# A helical minibinder against a Bifidobacterium Abi-like protein

A phenylalanine sits amid acidic side chains on one helix of the Abi-like protein from Bifidobacterium, the target of this 72-residue minibinder. From there the site runs along leucine, valine and isoleucine side chains to a stretch bearing a histidine and a proline. Every structure and every effect on binding described here is a computed prediction, and none has been measured.

Target sequence, possibly one domain of the protein: MDENDTPQLRPYPQHPPKSLDDLSAKLIDNGLSGISRELLERRIEQVGYFRLKGYWYPFLTPVSEQSAKRSLPFRQDVQFKDIWDRYLFDQELRMLVFDGIVTIEIYLKSFLAHELSVFGGEFGYMTREGLPGLSYDDHLACLSSLRSTFTKSNLPYLRHFRSTYSDPLPPYWMIVGCLSYGTLKENFYQGAPDHIKRKLATRLHIFNPTRIPPYAATPKSSPIGLRLSGRPGT

Starting binder sequence: KKLKELIEKIFDFILEEYKKKYIKFVKKYGKNYSDEEIEEKFKEKMKSPENKETLKELKEFLEKLDKYFIKN

In silico complex, binder last:
Amino acid sequence: MDENDTPQLRPYPQHPPKSLDDLSAKLIDNGLSGISRELLERRIEQVGYFRLKGYWYPFLTPVSEQSAKRSLPFRQDVQFKDIWDRYLFDQELRMLVFDGIVTIEIYLKSFLAHELSVFGGEFGYMTREGLPGLSYDDHLACLSSLRSTFTKSNLPYLRHFRSTYSDPLPPYWMIVGCLSYGTLKENFYQGAPDHIKRKLATRLHIFNPTRIPPYAATPKSSPIGLRLSGRPGT
Amino acid sequence: KKLKELIEKIFDFILEEYKKKYIKFVKKYGKNYSDEEIEEKFKEKMKSPENKETLKELKEFLEKLDKYFIKN
């Protein structure tokens, strides 16, 4: 073993984990004000220590103004609200983006369900005439995929349909609600007659983003990210 | 080409709404920045890791929309 040619590495020093209570006490002792120790602990637990640290780090005294041996105390007059408001603001772009994406997806599903229903009837997708853009083989694959998605869905309205009606598949507006974005494209958009495809492109071209509802109108207990994160690739 | 313009309009709309919120947030904290200073700070805010990741997600969604529904 040639130990002399390689610098010797040493193990990372082990440190005992600190409780959230100890971390909260340290922050307050270092000059963070405007919050109780108990509530600070809850905020750290809610957000995560390292993520919240990214928002309080800029409020620490700069290293160039401290002795090399001291921890970084908070600058005078730092309130927790100053940190918390910055954390909350960083969520705003994500909320705008998510609301926009959901709005576009709902519009696409509603538009295709409506236009295809007018074109070929509520069950038009069950025949090739209702989805003329699909080859014979693609239409068979579409029906097989839709049947599988439908029978496996736990959505209450689809379970109700299965238990109430003898039809093997539901109407357009029920089935589009359980389809992925890619499946919606592969089955219904591809199968749509050209005039519906052109109408969609025209409607998307004149789409007015000012009609995207503000996120504050969405129930807080229904985080939109969870519903979109059920789709692959997000 | 028309569909690429739509994607850019949606992207620009979201960014302009965010910029309006950013301006309100900066003014709420009373720093008395000039319009030029606010513009530079907004550009730096858009470079933050959180905003970069969010814009990447939006870009990916819009590219799927273009690929799947508009590009035909």

Helix 1 and helix 3 of the binder supply most of the starting interface. Each step makes one mutation in the incumbent, the best design up to that point, and compares the variant with it.

## Along helix 3 of the binder

Step 1 places p.Tyr68His on the binder: predicted binding is roughly flat against the incumbent. Tyr68, late in helix 3, rests against the target's Tyr181 and Lys185, and histidine keeps both partners. A smaller, more polar ring seems to serve this spot about equally well. The starting design remains the incumbent.

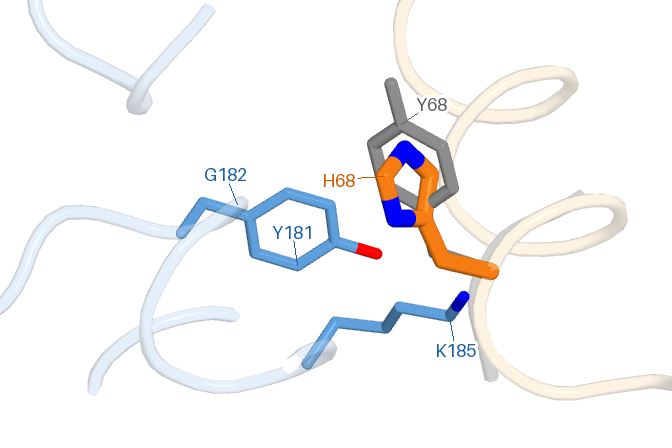
The p.Tyr68His mutation near target Tyr181, Gly182 and Lys185, with the old side chain in gray, the new one in orange and target residues in blue. Here and below, any dashes link polar atoms that lie close in one sampled model; the text goes by what most predictions agree on, which may be fewer bonds.

In step 2, p.Thr54Trp yields a far looser predicted binder. Thr54, in helix 3, fits against the target's Leu93, Arg94 and Val97, whereas the tryptophan variant cannot be placed reliably on the target. The likely reason is that an indole is too large for a space that suits threonine. Thr54 stays.

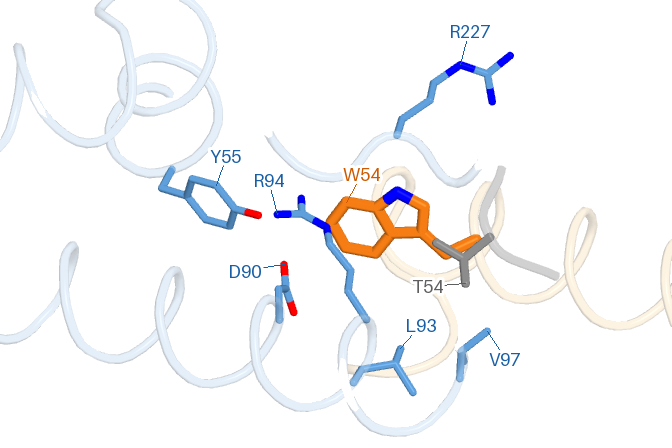
The p.Thr54Trp mutation with target Tyr55, Asp90, Leu93, Arg94, Val97 and Arg227.

Step 3 sets the incumbent against a p.Asn51Trp variant, and the better predicted binder is the incumbent, by a wide margin. Asn51 lies one helical turn before Thr54 and touches the target's Leu93. With tryptophan, no dependable binding arrangement emerges. A hydrophobic neighbour does not guarantee room for a large ring, and crowding is again a plausible cause. The mutation is dropped.

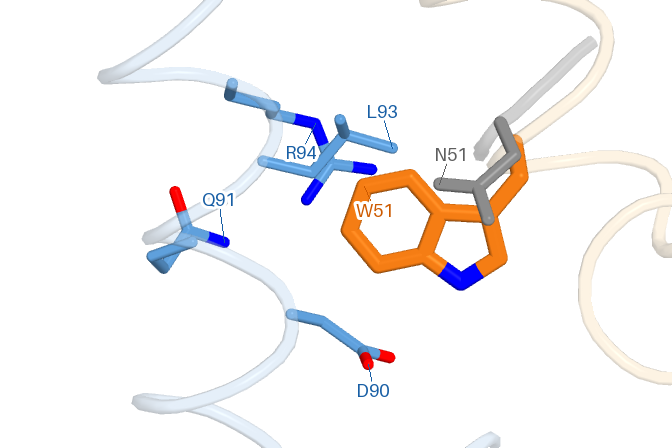
The p.Asn51Trp mutation with target Asp90, Gln91, Leu93 and Arg94.

Following p.Leu65Val in step 4, predicted affinity increases. Leu65, in helix 3, leans on the target's Ile104 and Leu108, while the shorter valine only grazes Ile104, Tyr181 and Leu204. Elsewhere, the binder's Glu5 gains contact and a hydrogen bond with target His205, and its Lys9 bonds to the backbone of Phe207. Binder Leu6 loses its hold on Leu204, and the backbone of Phe69 loses a hydrogen bond to Tyr189.

Because valine itself touches so little, the benefit may be indirect, with a smaller side chain letting the binder settle differently. The variant becomes the incumbent.

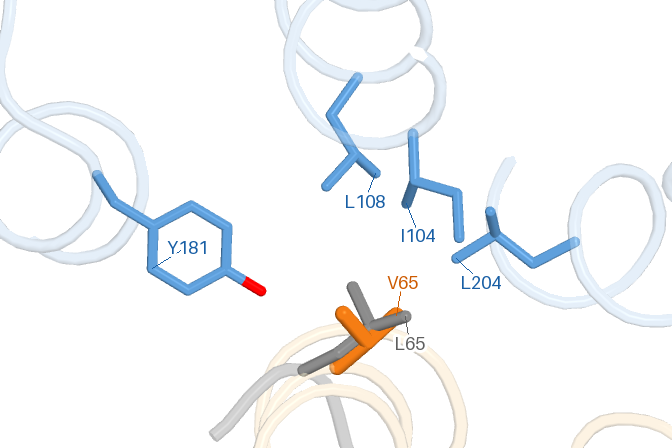
The p.Leu65Val mutation with target Ile104, Leu108, Tyr181 and Leu204.

## The target's stretch from His205 to Ile212

Step 5 puts p.Glu5Trp on the binder: computed binding is level with the incumbent. Glu5, in the N-terminal loop, touches the target's His205 and hydrogen-bonds to it. Tryptophan keeps the contact without the bond, and binder Ile10 comes away from target Pro209. Either the bond contributes little or the broad ring makes up for it. Glu5 is retained.

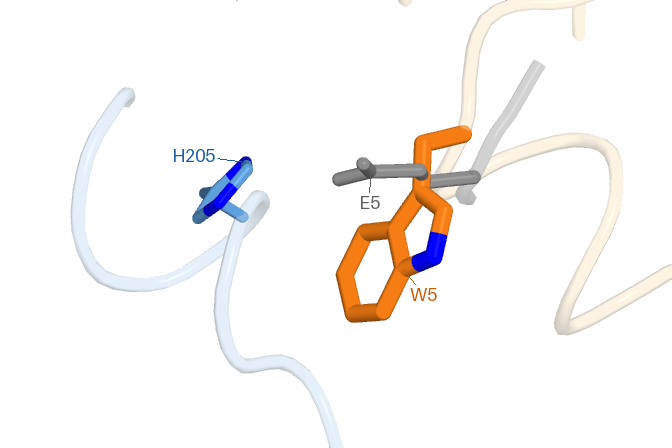
The p.Glu5Trp mutation beside target His205.

Applied in step 6, p.Phe13Asn yields a binder predicted to be about equivalent to the incumbent. Phe13, in helix 1, covers the target's Pro209, Thr210 and Ile212, but asparagine finds no lasting partner. The binder's Glu5 also leaves His205, and Lys9 loses its bond to the Phe207 backbone. The contacts do not explain why such losses cost so little, though the result suggests that this edge of the site is forgiving. The incumbent is unchanged.

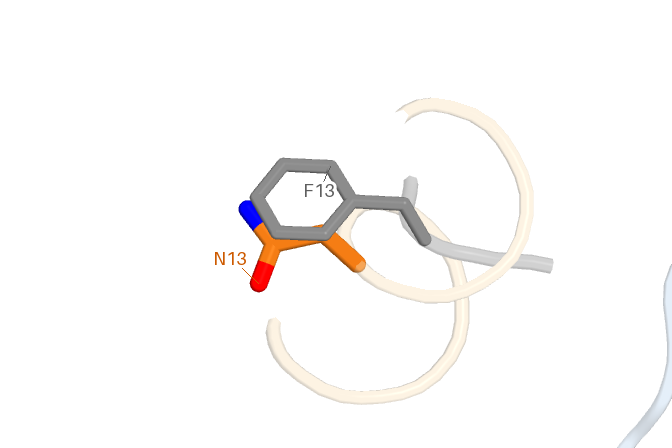
The p.Phe13Asn mutation, with the old binder laid onto the new pose and no target residue close enough to be drawn.

## The target's helical face from Asp85 to Glu105

Between the incumbent and the p.Phe61Ile variant of step 7, the incumbent is by far the better predicted binder. Phe61, in helix 3, spreads its ring across the target's Ile101, Ile104, Glu105 and Tyr181. The isoleucine variant has no well-defined position on the target. Isoleucine is also hydrophobic, so the ring's reach and flat shape are probably what matter. Phe61 is kept.

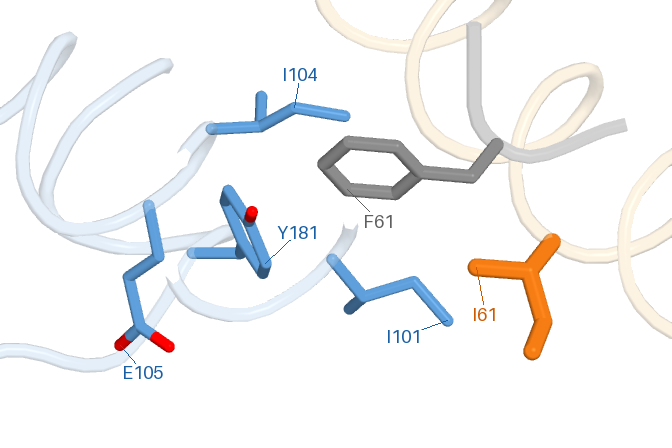
The p.Phe61Ile mutation with target Ile101, Ile104, Glu105 and Tyr181.

With p.Phe25Tyr in step 8, modelled affinity rises above that of the incumbent. Phe25, in helix 1, contacts the target's Asp85, Arg86 and Phe89, while tyrosine holds steady contact only with Asp85. A hydroxyl may suit these charged surroundings better than a bare ring, but no new hydrogen bond appears, and the contacts alone do not account for the gain. The new incumbent carries Tyr25 along with Val65.

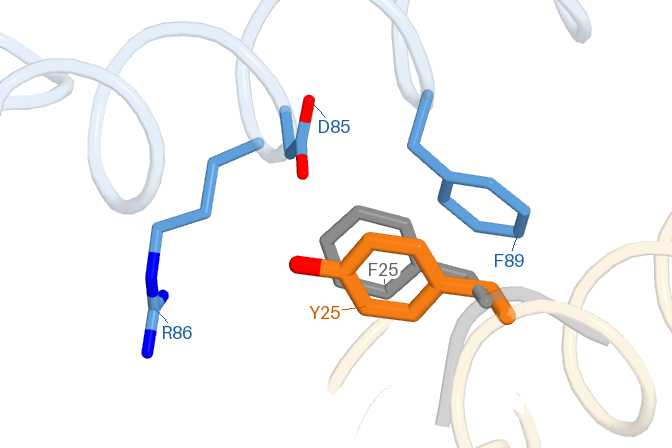
The p.Phe25Tyr mutation with target Asp85, Arg86 and Phe89.

Step 9 introduces p.Ile14Met: predicted binding is sharply down against the incumbent. Ile14, in helix 1, meets the target's Val97, and with methionine the complex can no longer be modelled with confidence. The compact, branched isoleucine may fit this spot in a way that a longer, more flexible chain cannot. Ile14 remains.

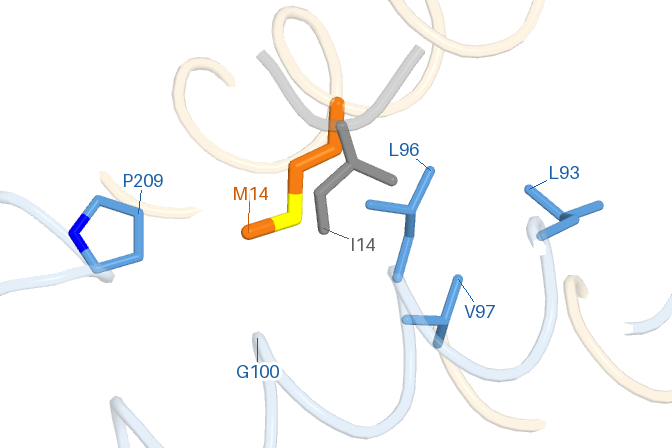
The p.Ile14Met mutation with target Leu93, Leu96, Val97, Gly100 and Pro209.

In step 10, p.Leu62Gln gives a binder expected to be much looser. Leu62, in helix 3, only brushes the target's Ile104, yet the glutamine variant finds no reliable placement. So light a contact does not explain the loss. Leucine may help hold the binder's own helices together, a role that a polar amide would fill poorly. The mutation is not carried forward.

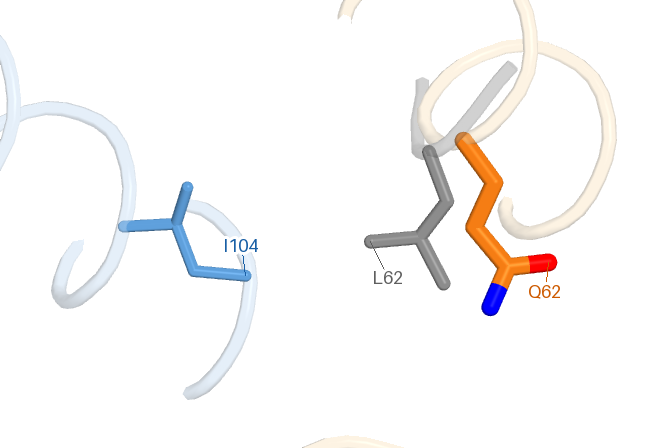
The p.Leu62Gln mutation near target Ile104, with the variant laid onto the earlier design's pose.

Step 11 compares the incumbent with a p.Lys21Glu variant, and the prediction strongly favours the incumbent. Lys21, in helix 1, lies against the target's Glu92. Glutamate keeps that contact but brings negative charges close together, so repulsion is the likely cause. Salt bridges form from binder Glu17 to target Arg211 and from binder Lys28 to target Asp85, evidently without compensating, and Phe13 loses touch with Ile212. Lys21 stays.

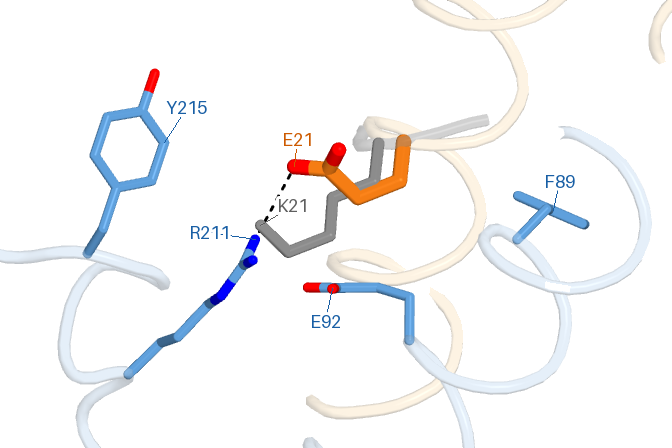
The p.Lys21Glu mutation with target Phe89, Glu92, Arg211 and Tyr215.

After p.Tyr18Val in step 12, computed affinity decreases steeply. Tyr18, in helix 1, nestles among the target's Phe89, Glu92, Leu93 and Leu96 and hydrogen-bonds to the backbone of Phe89. The valine variant yields no trustworthy complex. Valine has neither the ring nor the hydroxyl, so this step cannot tell which matters more. Tyr18 is retained.

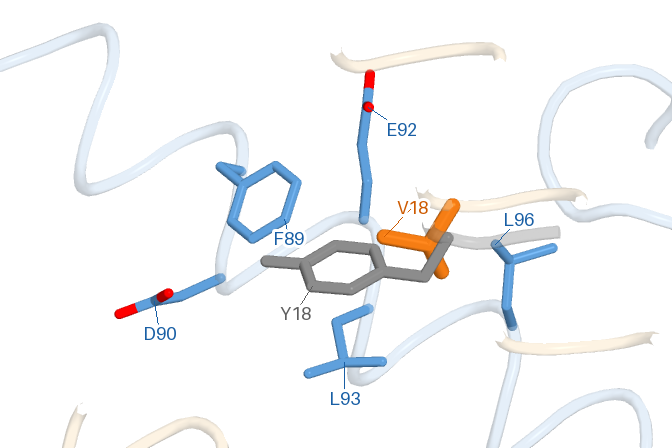
The p.Tyr18Val mutation with target Phe89, Asp90, Glu92, Leu93 and Leu96.

## The flanks of the interface

Step 13 places p.Leu6Phe on the binder: predicted binding is up relative to the incumbent. Leu6, early in helix 1, only skims the target's Leu204 and Phe207, whereas phenylalanine sits firmly against Ile104 and Leu204. The binder's Val65 now also engages Ile104, and its Lys21 reaches Phe89. The larger ring appears to fill hydrophobic space that leucine leaves open. Phe6 joins Tyr25 and Val65 in the incumbent.

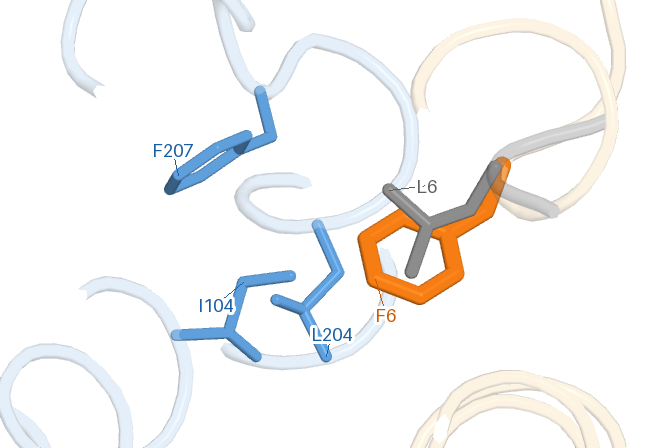
The p.Leu6Phe mutation with target Ile104, Leu204 and Phe207.

Applied in step 14, p.Glu17Lys yields a modelled binder on a par with the incumbent. Glu17, in helix 1, rests on the target's Leu96, and lysine does the same while adding a hydrogen bond to the Pro213 backbone. Binder Tyr25 gains a hydrogen bond to target Asp85 as Tyr29 loses one. Lys45 bonds to the Arg86 backbone and Glu50 meets Asp90, while Lys21 leaves Phe89 and Lys28 moves away from the like-charged Lys81.

These exchanges seem to cancel, and either charge appears acceptable at position 17. The incumbent keeps Glu17.

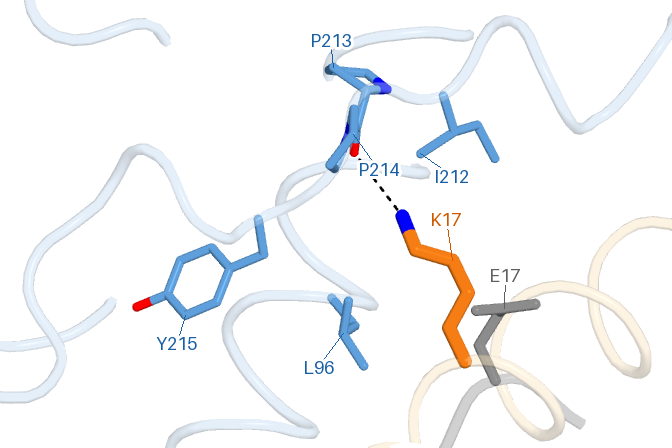
The p.Glu17Lys mutation with target Leu96, Ile212, Pro213, Pro214 and Tyr215.

Of the incumbent and the p.Tyr29Phe variant in step 15, neither is clearly the better predicted binder. Tyr29, in helix 1, touches the target's Asp85 and hydrogen-bonds to it. Phenylalanine lacks the hydroxyl and makes only glancing contact, while binder Lys28 is no longer close to target Lys81. The bond may be worth little at a rim where water can replace it, or reduced repulsion may offset its loss. Tyr29 remains.

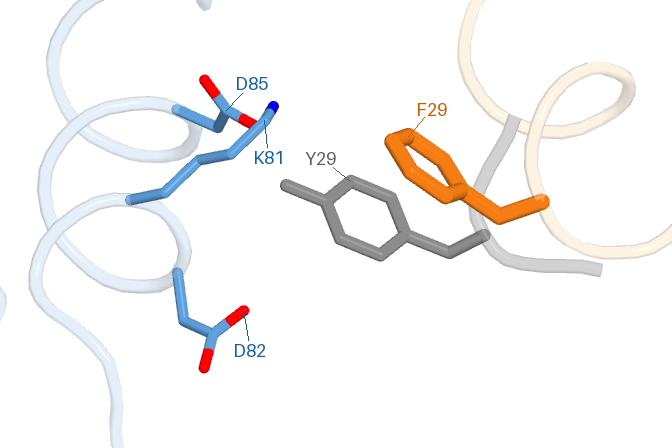
The p.Tyr29Phe mutation with target Lys81, Asp82 and Asp85.

Following p.Ile70Leu in step 16, predicted affinity is essentially maintained. Ile70, at the end of helix 3, contacts the target's Leu204. Leucine reaches Ala201 as well, but binder Val65 loses its contact with Ile104. This looks like an even trade between similar hydrophobic side chains, and the incumbent stands.

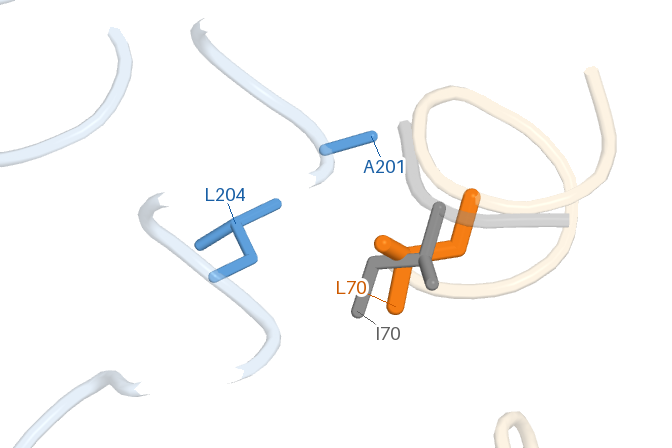
The p.Ile70Leu mutation with target Ala201 and Leu204.

## The resulting complex

The best design overall is the one from step 13, carrying p.Leu6Phe, p.Phe25Tyr and p.Leu65Val. It is predicted to bind far better than the starting design, and its interface is modelled with confidence.

Final binder sequence: KKLKEFIEKIFDFILEEYKKKYIKYVKKYGKNYSDEEIEEKFKEKMKSPENKETLKELKEFLEKVDKYFIKN

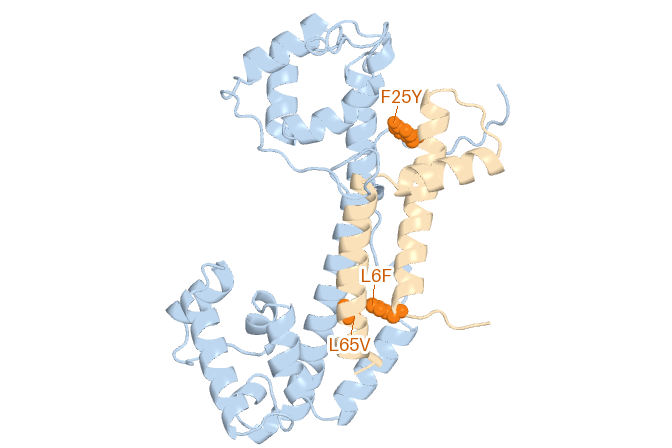
The whole final complex, with the target in pale blue, the binder in pale orange and the side chains that differ from the start as orange spheres.

## What the target wants from a binder

The predictions favour close-fitting side chains along the target's hydrophobic strip from Phe89 to Ile104. The binder's Tyr18 anchors one end, beside target Phe89 and Leu93, and its Phe61 anchors the other, across Ile101, Ile104 and Tyr181. Between them, binder Ile14 meets Val97, and the compact Asn51 and Thr54 lie against Leu93. Around target Ile104, the favoured arrangement is phenylalanine at binder position 6, the small valine at 65 and leucine at 62.

On the acidic side, the predictions prefer lysine at binder position 21, facing target Glu92, and tyrosine over phenylalanine at 25, by Asp85. Positions 5, 13, 17, 29, 68 and 70 each accept the one substitution tried, without a clear gain.

The changes the predictions advise against are tryptophan at 51 or 54, smaller aliphatic replacements for the rings at 18 and 61, methionine at 14, a polar glutamine at 62, and a negative charge at 21 next to the target's Glu92.